# A minibinder against a Rhodobacterales surface antigen domain-containing protein

The target is a surface antigen domain-containing protein from Rhodobacterales.

Target sequence: MKKFLSACAIMAVVSGAADAKSLSRILAETGLNSEDFDLMGQYAAGLYDRGTPKVGAVAQWSNNNSGAAGTVTLDAVNGNCVSIRHEATAGGKDKPVLIHTRRCKNADGIWVLQP

Starting binder sequence: NIISEKEMLEVVSEKAKKYGLTEQSTVSLLILASLYKRGVKEQGKDLTKEIFDEFVEEAAEWLSKQQ

Predicted complex (target, then binder):
């Protein structure tokens, strides 16, 4: 005799969707601003943009305006692609954010970021 | 459906063009997209084209205002 089970589960409730997917949550959780992201990209480019990319190459950056600082490391070379690891810590935080990106050199010799 | 790498590149390229992003801001957009992909994975969700497109649009617009 039990006919109701029910189910509900639903979580659906969607609730926290904005937290998980929004730009403002990412900015708040990382503490990084657009200038910090620009530095990450610039210092990463310095590891592969000239000469032959070398696994283990590292550069460090800091942003006196925000207090953020970080490292970028060239972790791998695979064919015409390089893998870059970023470790960035916002001012006032102790945990770094870890981010991996990849760029590949096309037939014209231009490095194109991969998503 | 999970978005493919080709579709992700198309979305990023389209929004970078739509908002007039510099090459440097386009690099920043891809860094933000990588953080978003990780966040979606951590919630156990599939990264669909719809939610990726929505995020990249928002991030590209924000970056255009920082240029």
């Amino acid at each position: 005799m039990k006919k109701f089970l029910s189910a509900c589960a639903i979580m659906a409730v969607v609730s926290g969707a904005a937290d998980a997917k929004s730009l403002s949550r990412i900015l708040a959780e990382t503490g990084l601003n657009s200038e910090d992201f620009d530095l990450m990209g610039q210092y990463a480019a310095g590891l592969y943009d000239r000469g032959t990319p070398k696994v283990g190459a590292v550069a460090q950056w800091s942003n006196n305006n925000s207090g953020a600082a970080g490292t970028v490391t060239l972790d791998a070379v695979n064919g015409n692609c390089v893998s870059i690891r970023h470790e960035a810590t916002a001012g006032g935080k102790d945990k770094p954010v870890l981010i991996h990106t990849r760029r590949c050199k096309n037939a014209d010799g231009i490095w194109v970021l991969q998503p | 459906n999970i978005i493919s790498e080709k579709e992700m590149l198309e979305v990023v390229s389209e929004k970078a063009k739509k908002y007039g992003l510099t090459e440097q801001s386009t690099v920043s957009l891809l860094i933000l997209a990588s953080l978003y992909k990780r966040g979606v994975k951590e919630q156990g969700k599939d990264l669909t084209k719809e939610i990726f497109d929505e995020f990249v649009e928002e991030a590209a617009e924000w970056l255009s205002k920082q240029q």

However plausible they look, the structures and binding effects described here are computed, and none has been measured.

## The central helix and the third helix

Step 1 makes p.Gln24His in the binder's helix 2, and it is predicted to be neutral. Gln24 lies against target Asp38 and Gln42. Histidine keeps only the Asp38 contact, while binder Val27 comes to rest on target Gly41. The loss and gain may offset each other at this polar patch. The starting sequence remains the working design.

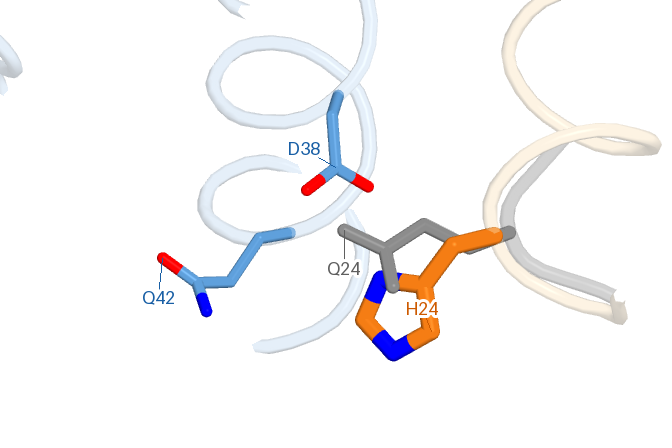
Close-up of p.Gln24His with target Asp38 and Gln42, showing the old side chain in gray, the new one in orange and target residues in blue. Here and below, any dashes link polar atoms that lie close in one sampled model; the description keeps to bonds found in a majority of the models.

Step 2 combines p.Ser28Ala/p.Leu32Phe/p.Ile51Val, and predicted affinity decreases sharply. In the working design's helix 2, Ser28 hydrogen-bonds to target Asp38, and Leu32 sits against target Leu23 and Phe37. Binder Ile51, in helix 3, has no consistent target contact. The variant cannot be placed reliably on the target. Removing the hydroxyl, crowding the interface with a ring or loosening the binder's own packing could each contribute, but their effects cannot be separated. None is kept.

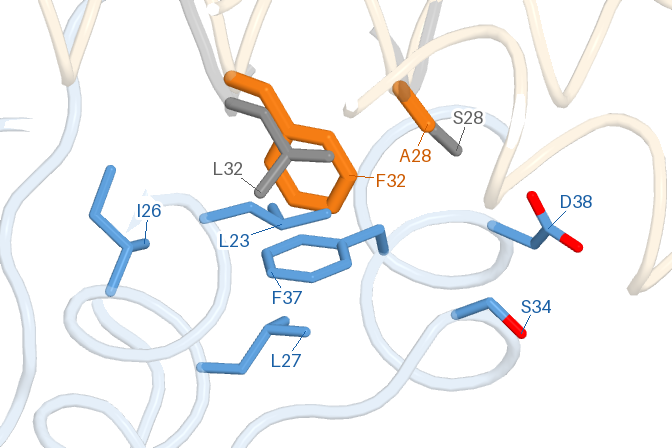
Substitutions p.Ser28Ala/p.Leu32Phe overlaid on the earlier pose, with target Leu23, Phe37, Asp38 and their neighbors.

In step 3, p.Phe55Tyr in helix 3 is predicted to be strongly deleterious. Phe55 rests on target Leu23 and Ile26. With tyrosine the binder docks differently: the new ring meets target Leu113, Gln114 and Pro115, and the residue hydrogen-bonds to the Gln114 backbone. A hydroxyl probably fits poorly at the original site, where the aliphatic side chains offer it no partner. Phe55 stays.

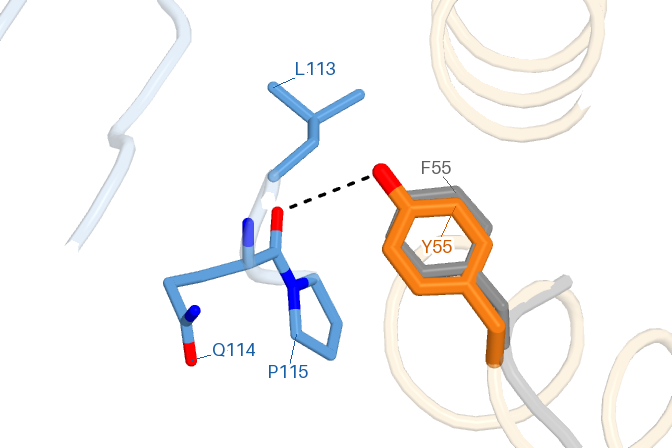
Substitution p.Phe55Tyr with target Leu113, Gln114 and Pro115, the old binder superimposed on the new pose.

## The first helix and the target's C-terminal end

Step 4 introduces p.Val12Leu in helix 1, and predicted affinity increases greatly. Val12 makes no lasting contact with the target, whereas leucine reaches the ring of target Pro115. The longer side chain appears to extend a nonpolar cluster that binder Met8, Leu9 and Leu30 already form around this proline. Leucine also suits a helix better than beta-branched valine does. Leu12 enters the working design.

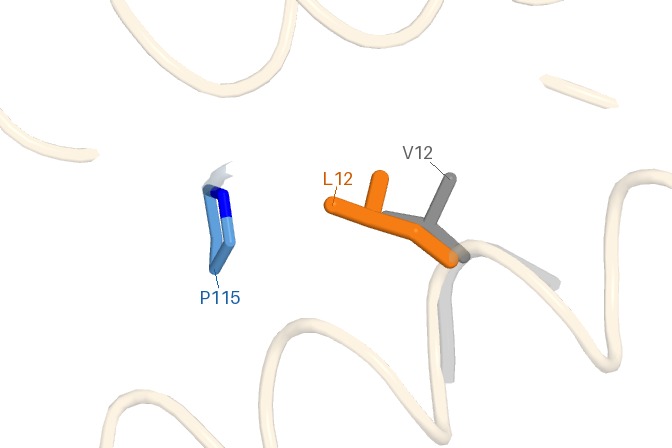
Close-up of p.Val12Leu with target Pro115.

With p.Glu5Ser in step 5, also in helix 1, predicted affinity decreases steeply. Glu5 forms a salt bridge with target Arg102, while serine finds no stable partner. The binder shifts, separating its Leu9 from target Pro115, its Gln24 from target Asp38 and its Leu30 from target Thr101. The penalty may reflect this wider rearrangement, so it cannot be assigned to the salt bridge alone. Glu5 is retained.

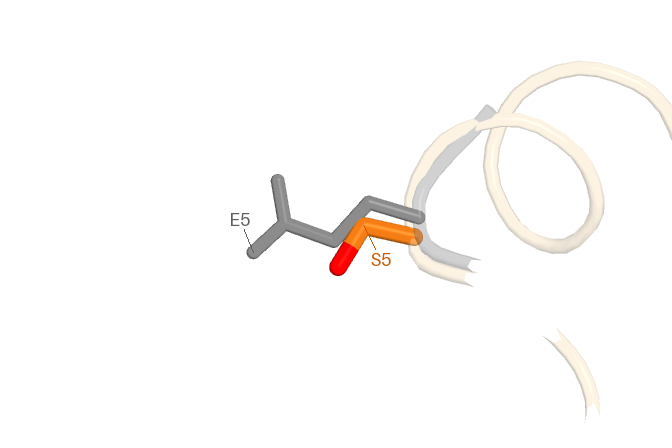
Substitution p.Glu5Ser, the old binder superimposed on the new pose, with no target residue near enough to draw.

## The target's helical face and adjoining strand

Step 6, p.Leu12Met/p.Glu58Pro/p.Ala59Glu, is predicted to be highly deleterious. Beforehand, Leu12 touches target Pro115, while in helix 3 Glu58 leans on target Leu23 and Ala59 just brushes it. Afterward, no dependable bound arrangement emerges. Proline could disrupt helix 3, and the new carboxylate may sit badly near the target leucine, but no substitution is tested alone. The working design is unchanged.

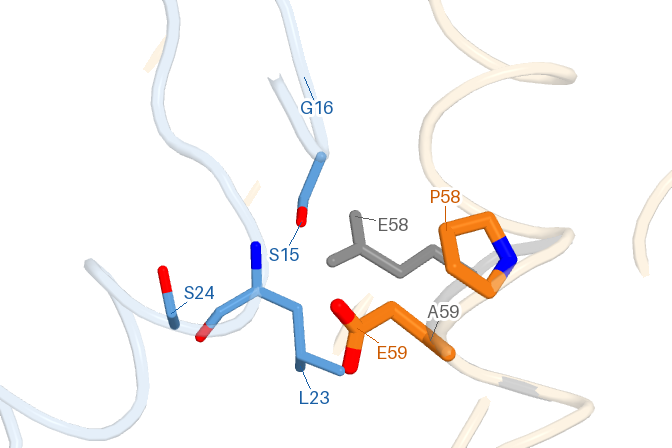
Substitutions p.Glu58Pro/p.Ala59Glu overlaid on the earlier pose, with target Ser15, Gly16, Leu23 and Ser24.

Step 7 makes p.Arg38Gln in helix 2, which is predicted to be beneficial. Arg38 hydrogen-bonds to the backbone of target Leu98. Glutamine preserves that bond and also bonds to the backbone of target His100, while binder Leu35 gains contact with target Phe37. An amide can both donate and accept hydrogen bonds, so it likely matches an exposed strand backbone better than arginine's side chain, which only donates. Gln38 is carried forward with Leu12.

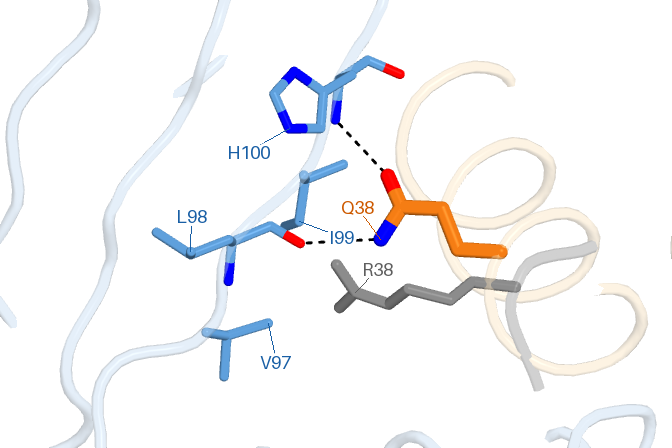
Close-up of p.Arg38Gln beside target Val97, Leu98, Ile99 and His100.

For p.Ser28His in step 8, predicted affinity decreases greatly. Serine's hydrogen bond to target Asp38 comes from a very short side chain in helix 2, and with histidine there the model settles on no trustworthy pose. The imidazole ring may be too bulky so close to the target helix. A preference for a small hydrogen-bonding residue would also fit step 2, although alanine is not isolated there. Ser28 remains.

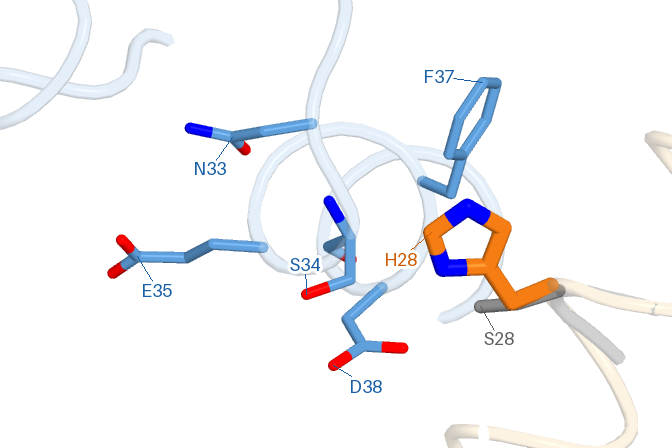
Substitution p.Ser28His overlaid on the earlier pose, with target Asn33, Ser34, Glu35, Phe37 and Asp38.

Step 9 shortens side chains along helix 2 with p.Leu30Val/p.Ile31Ala/p.Tyr36Gly, and the set is predicted to be neutral. Leu30 contacts target Thr101, Leu113 and Pro115, of which valine keeps Leu113. Ile31 contacts target Phe37, Met40 and Ile99, of which alanine keeps Phe37. Tyr36 covers target Lys21 and Ile26, whereas glycine only grazes Ile26. Binder Leu9 also leaves target Leu113 and Pro115, and binder Gln38 loses its bond to target Leu98.

New contacts may compensate. Binder Val27 meets target Leu113, binder Glu42 forms a salt bridge with target Lys21, and binder Gln43 hydrogen-bonds to the backbone of target Asp19. A neutral total does not show that each substitution is harmless, and the set is not adopted.

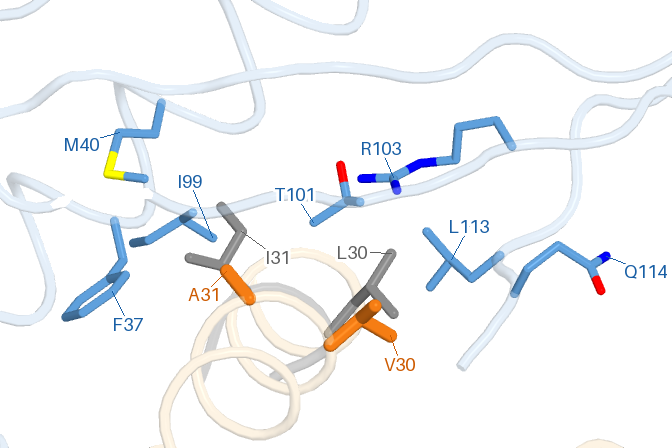
Close-up of p.Leu30Val/p.Ile31Ala with target residues including Phe37, Met40, Ile99, Thr101 and Leu113.

## The binder's loops

Step 10 places p.Ile2Pro in the binder's N-terminal loop, with essentially no change in predicted affinity. Neither residue engages the target consistently, which probably explains the tolerance. Binder Thr26 loses contact with target Leu113, and binder Ser34 loses its hydrogen bond to the target His100 backbone, at no evident cost. The working design keeps Ile2.

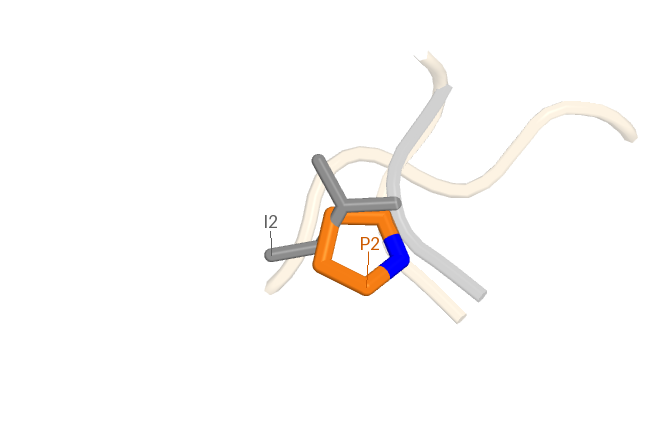
Close-up of p.Ile2Pro, with no target residue near enough to draw.

In step 11, p.Lys45Tyr, in the loop after helix 2, is predicted to be neutral. Lysine skims target Asp19, while tyrosine lies against target Ala17. The same binder Thr26 and Ser34 contacts disappear as in step 10. Exchanging these peripheral contacts seems to offer little, and Lys45 stays.

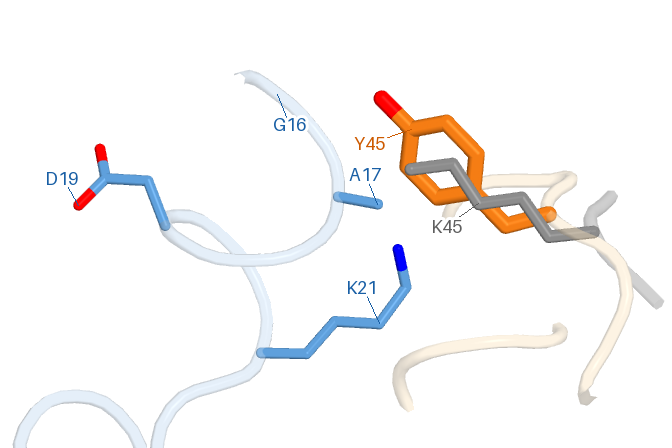
Close-up of p.Lys45Tyr with target Gly16, Ala17, Asp19 and Lys21.

## Around target Pro115 and Phe37

Step 12, p.Leu9Met in helix 1, leaves predicted affinity about level. Leucine contacts target Leu113 and Pro115, and methionine contacts Gln114 and Pro115. Binder Glu5 also picks up target Gln114, but binder Ser34 loses its bond to target His100 and binder Leu35 parts from target Phe37. Either nonpolar side chain appears adequate here, and Leu9 is retained.

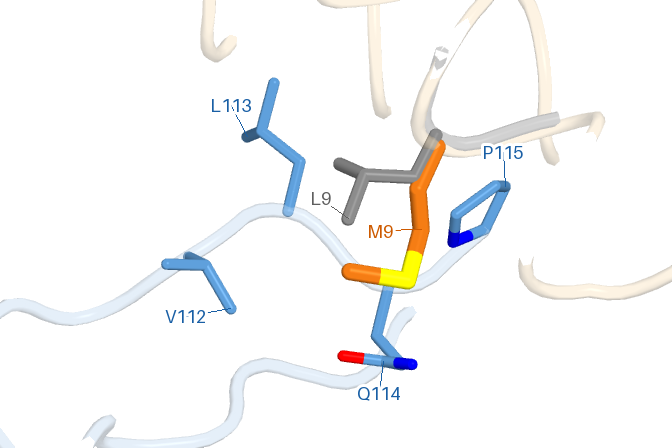
Close-up of p.Leu9Met with target Val112, Leu113, Gln114 and Pro115.

Step 13 combines p.Ile2Pro/p.Leu30Gly/p.Leu63Phe, and predicted affinity increases. Position 2 stays clear of the target. In helix 2, Leu30's contacts with target Thr101, Leu113 and Pro115 shrink to a faint touch of glycine on the latter pair. In helix 3, Leu63 scarcely reaches target Ser34, whereas phenylalanine sits against both Ser34 and Phe37 of the target.

Elsewhere, binder Leu9 trades target Leu113 and Pro115 for Gln114, and binder Thr26 leaves target Leu113. Binder Ser28 gains target Phe37, and binder Ser34 gains target Pro115. The new aromatic contact is a plausible source of the benefit, though trimming position 30 might also let the surfaces settle together. Pro2 alone is neutral in step 10, but neither other substitution is isolated. All three join the working design.

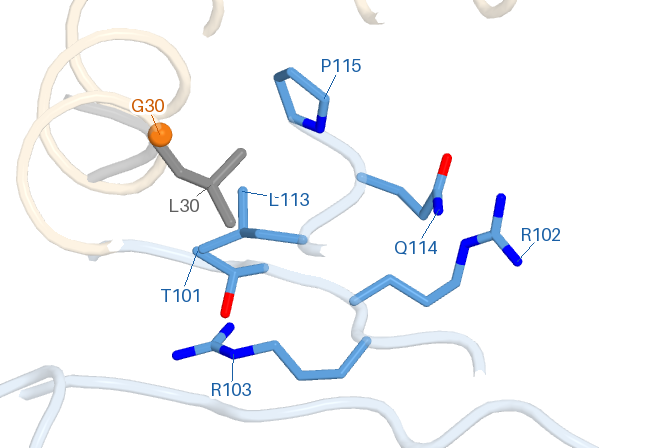
Close-up of p.Leu30Gly with target Thr101 to Arg103 and Leu113 to Pro115.

## The hydrophobic center

With p.Leu35Phe in step 14, predicted affinity holds roughly steady. Leu35, in helix 2, contacts target Ile26, Val97 and Ile99. Phenylalanine keeps these and also reaches target Thr30. The site evidently has room for a ring, but leucine may already cover the most useful nonpolar surface. Leu35 remains.

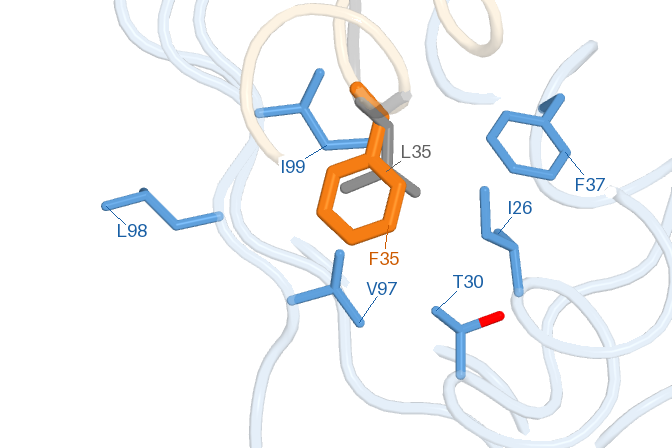
Close-up of p.Leu35Phe with target Ile26, Thr30, Phe37 and Val97 to Ile99.

Step 15 makes p.Ile31Ala on its own, and it is predicted to be strongly deleterious. Ile31 projects from helix 2 among target Phe37, Met40 and Ile99. Alanine makes only glancing contact with target Phe37, Ile99, Thr101 and Leu113, probably leaving the center underfilled. The same substitution belongs to the neutral set in step 9, where position 30 is valine instead of glycine and new polar contacts form, so its cost seems to depend on context. Ile31 is kept.

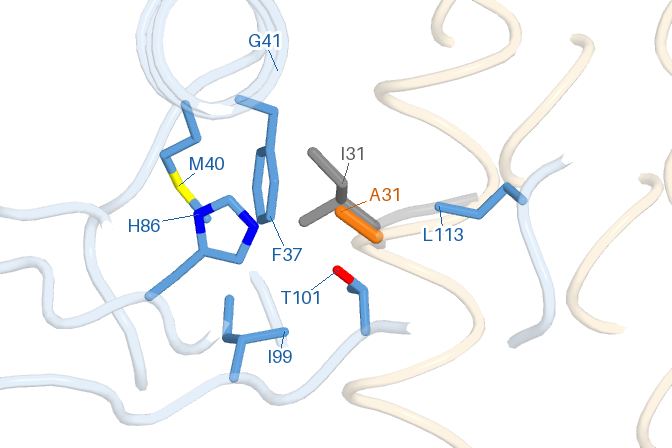
Close-up of p.Ile31Ala with target residues including Phe37, Met40, Ile99, Thr101 and Leu113.

## The rim of the interface

In step 16, p.Glu5Asn in helix 1 is predicted to be neutral. The salt bridge to target Arg102 disappears, and asparagine forms no persistent contact in its place. The bridge therefore looks dispensable in this working design. The contrast with step 5 could arise from the replacement residue or from the substitutions adopted since, and the contacts do not settle which. Glu5 stays.

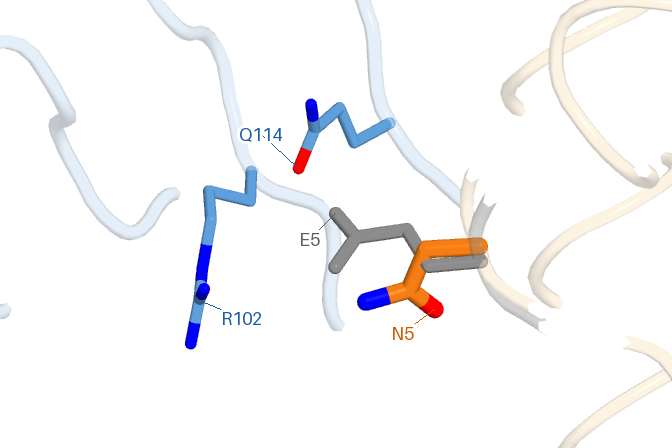
Close-up of p.Glu5Asn with target Arg102 and Gln114.

Step 17 introduces p.Tyr36Phe in helix 2, and predicted affinity is practically unchanged. Both rings lie against target Ala20 and Ile26, suggesting that the hydroxyl adds little. The working design keeps Tyr36.

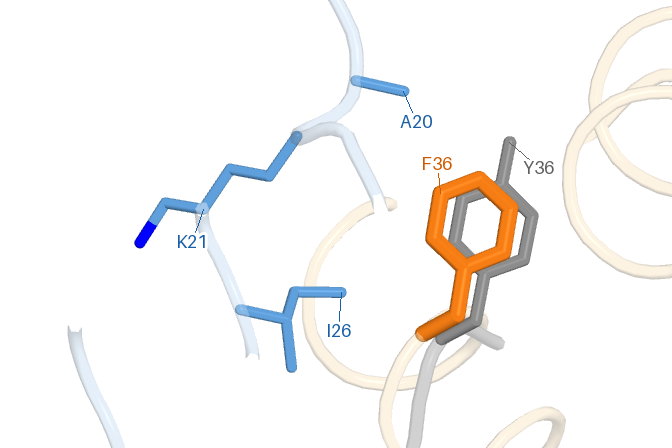
Close-up of p.Tyr36Phe with target Ala20, Lys21 and Ile26.

## The whole interface

The best design in the series is the one from step 13, carrying p.Ile2Pro/p.Val12Leu/p.Leu30Gly/p.Arg38Gln/p.Leu63Phe. Its predicted affinity is far above that of the starting binder, and its interface is modelled with confidence.

Final binder sequence: NPISEKEMLEVLSEKAKKYGLTEQSTVSLGILASLYKQGVKEQGKDLTKEIFDEFVEEAAEWFSKQQ

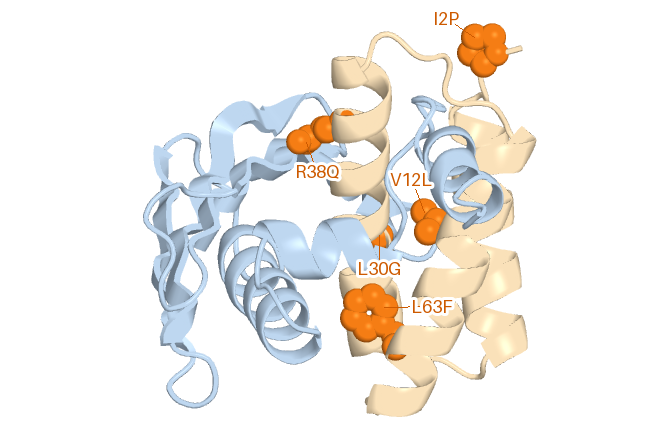
The whole final complex, with the target in pale blue, the binder in pale orange and side chains that differ from the start as orange spheres.

The predictions favor a binder that covers the target's nonpolar surface at Leu23, Ile26, Phe37, Met40 and Ile99. Binder helix 2 does this with a substantial aliphatic side chain at position 31, Leu32, and leucine or phenylalanine at 35. Helix 3 adds the aromatic rings of Phe55, Trp62 and Phe63, although Phe63 is supported only as part of a combination. In helix 1, position 12 favors a nonpolar residue long enough to reach target Pro115, as leucine is.

The favored polar residues are a small serine at binder position 28, facing target Asp38, and glutamine at binder position 38, bonding to the backbone of target Leu98 and His100. Binder positions 2, 9, 24, 36 and 45 tolerate the replacements tried, and position 30 need not be large.

The predictions argue against a bulky residue at binder position 28, a hydroxyl on Phe55, alanine at 31 beside Gly30 and, less certainly, proline within helix 3. Position 5 calls for caution, since serine is predicted to be strongly deleterious in one background while asparagine is neutral in another.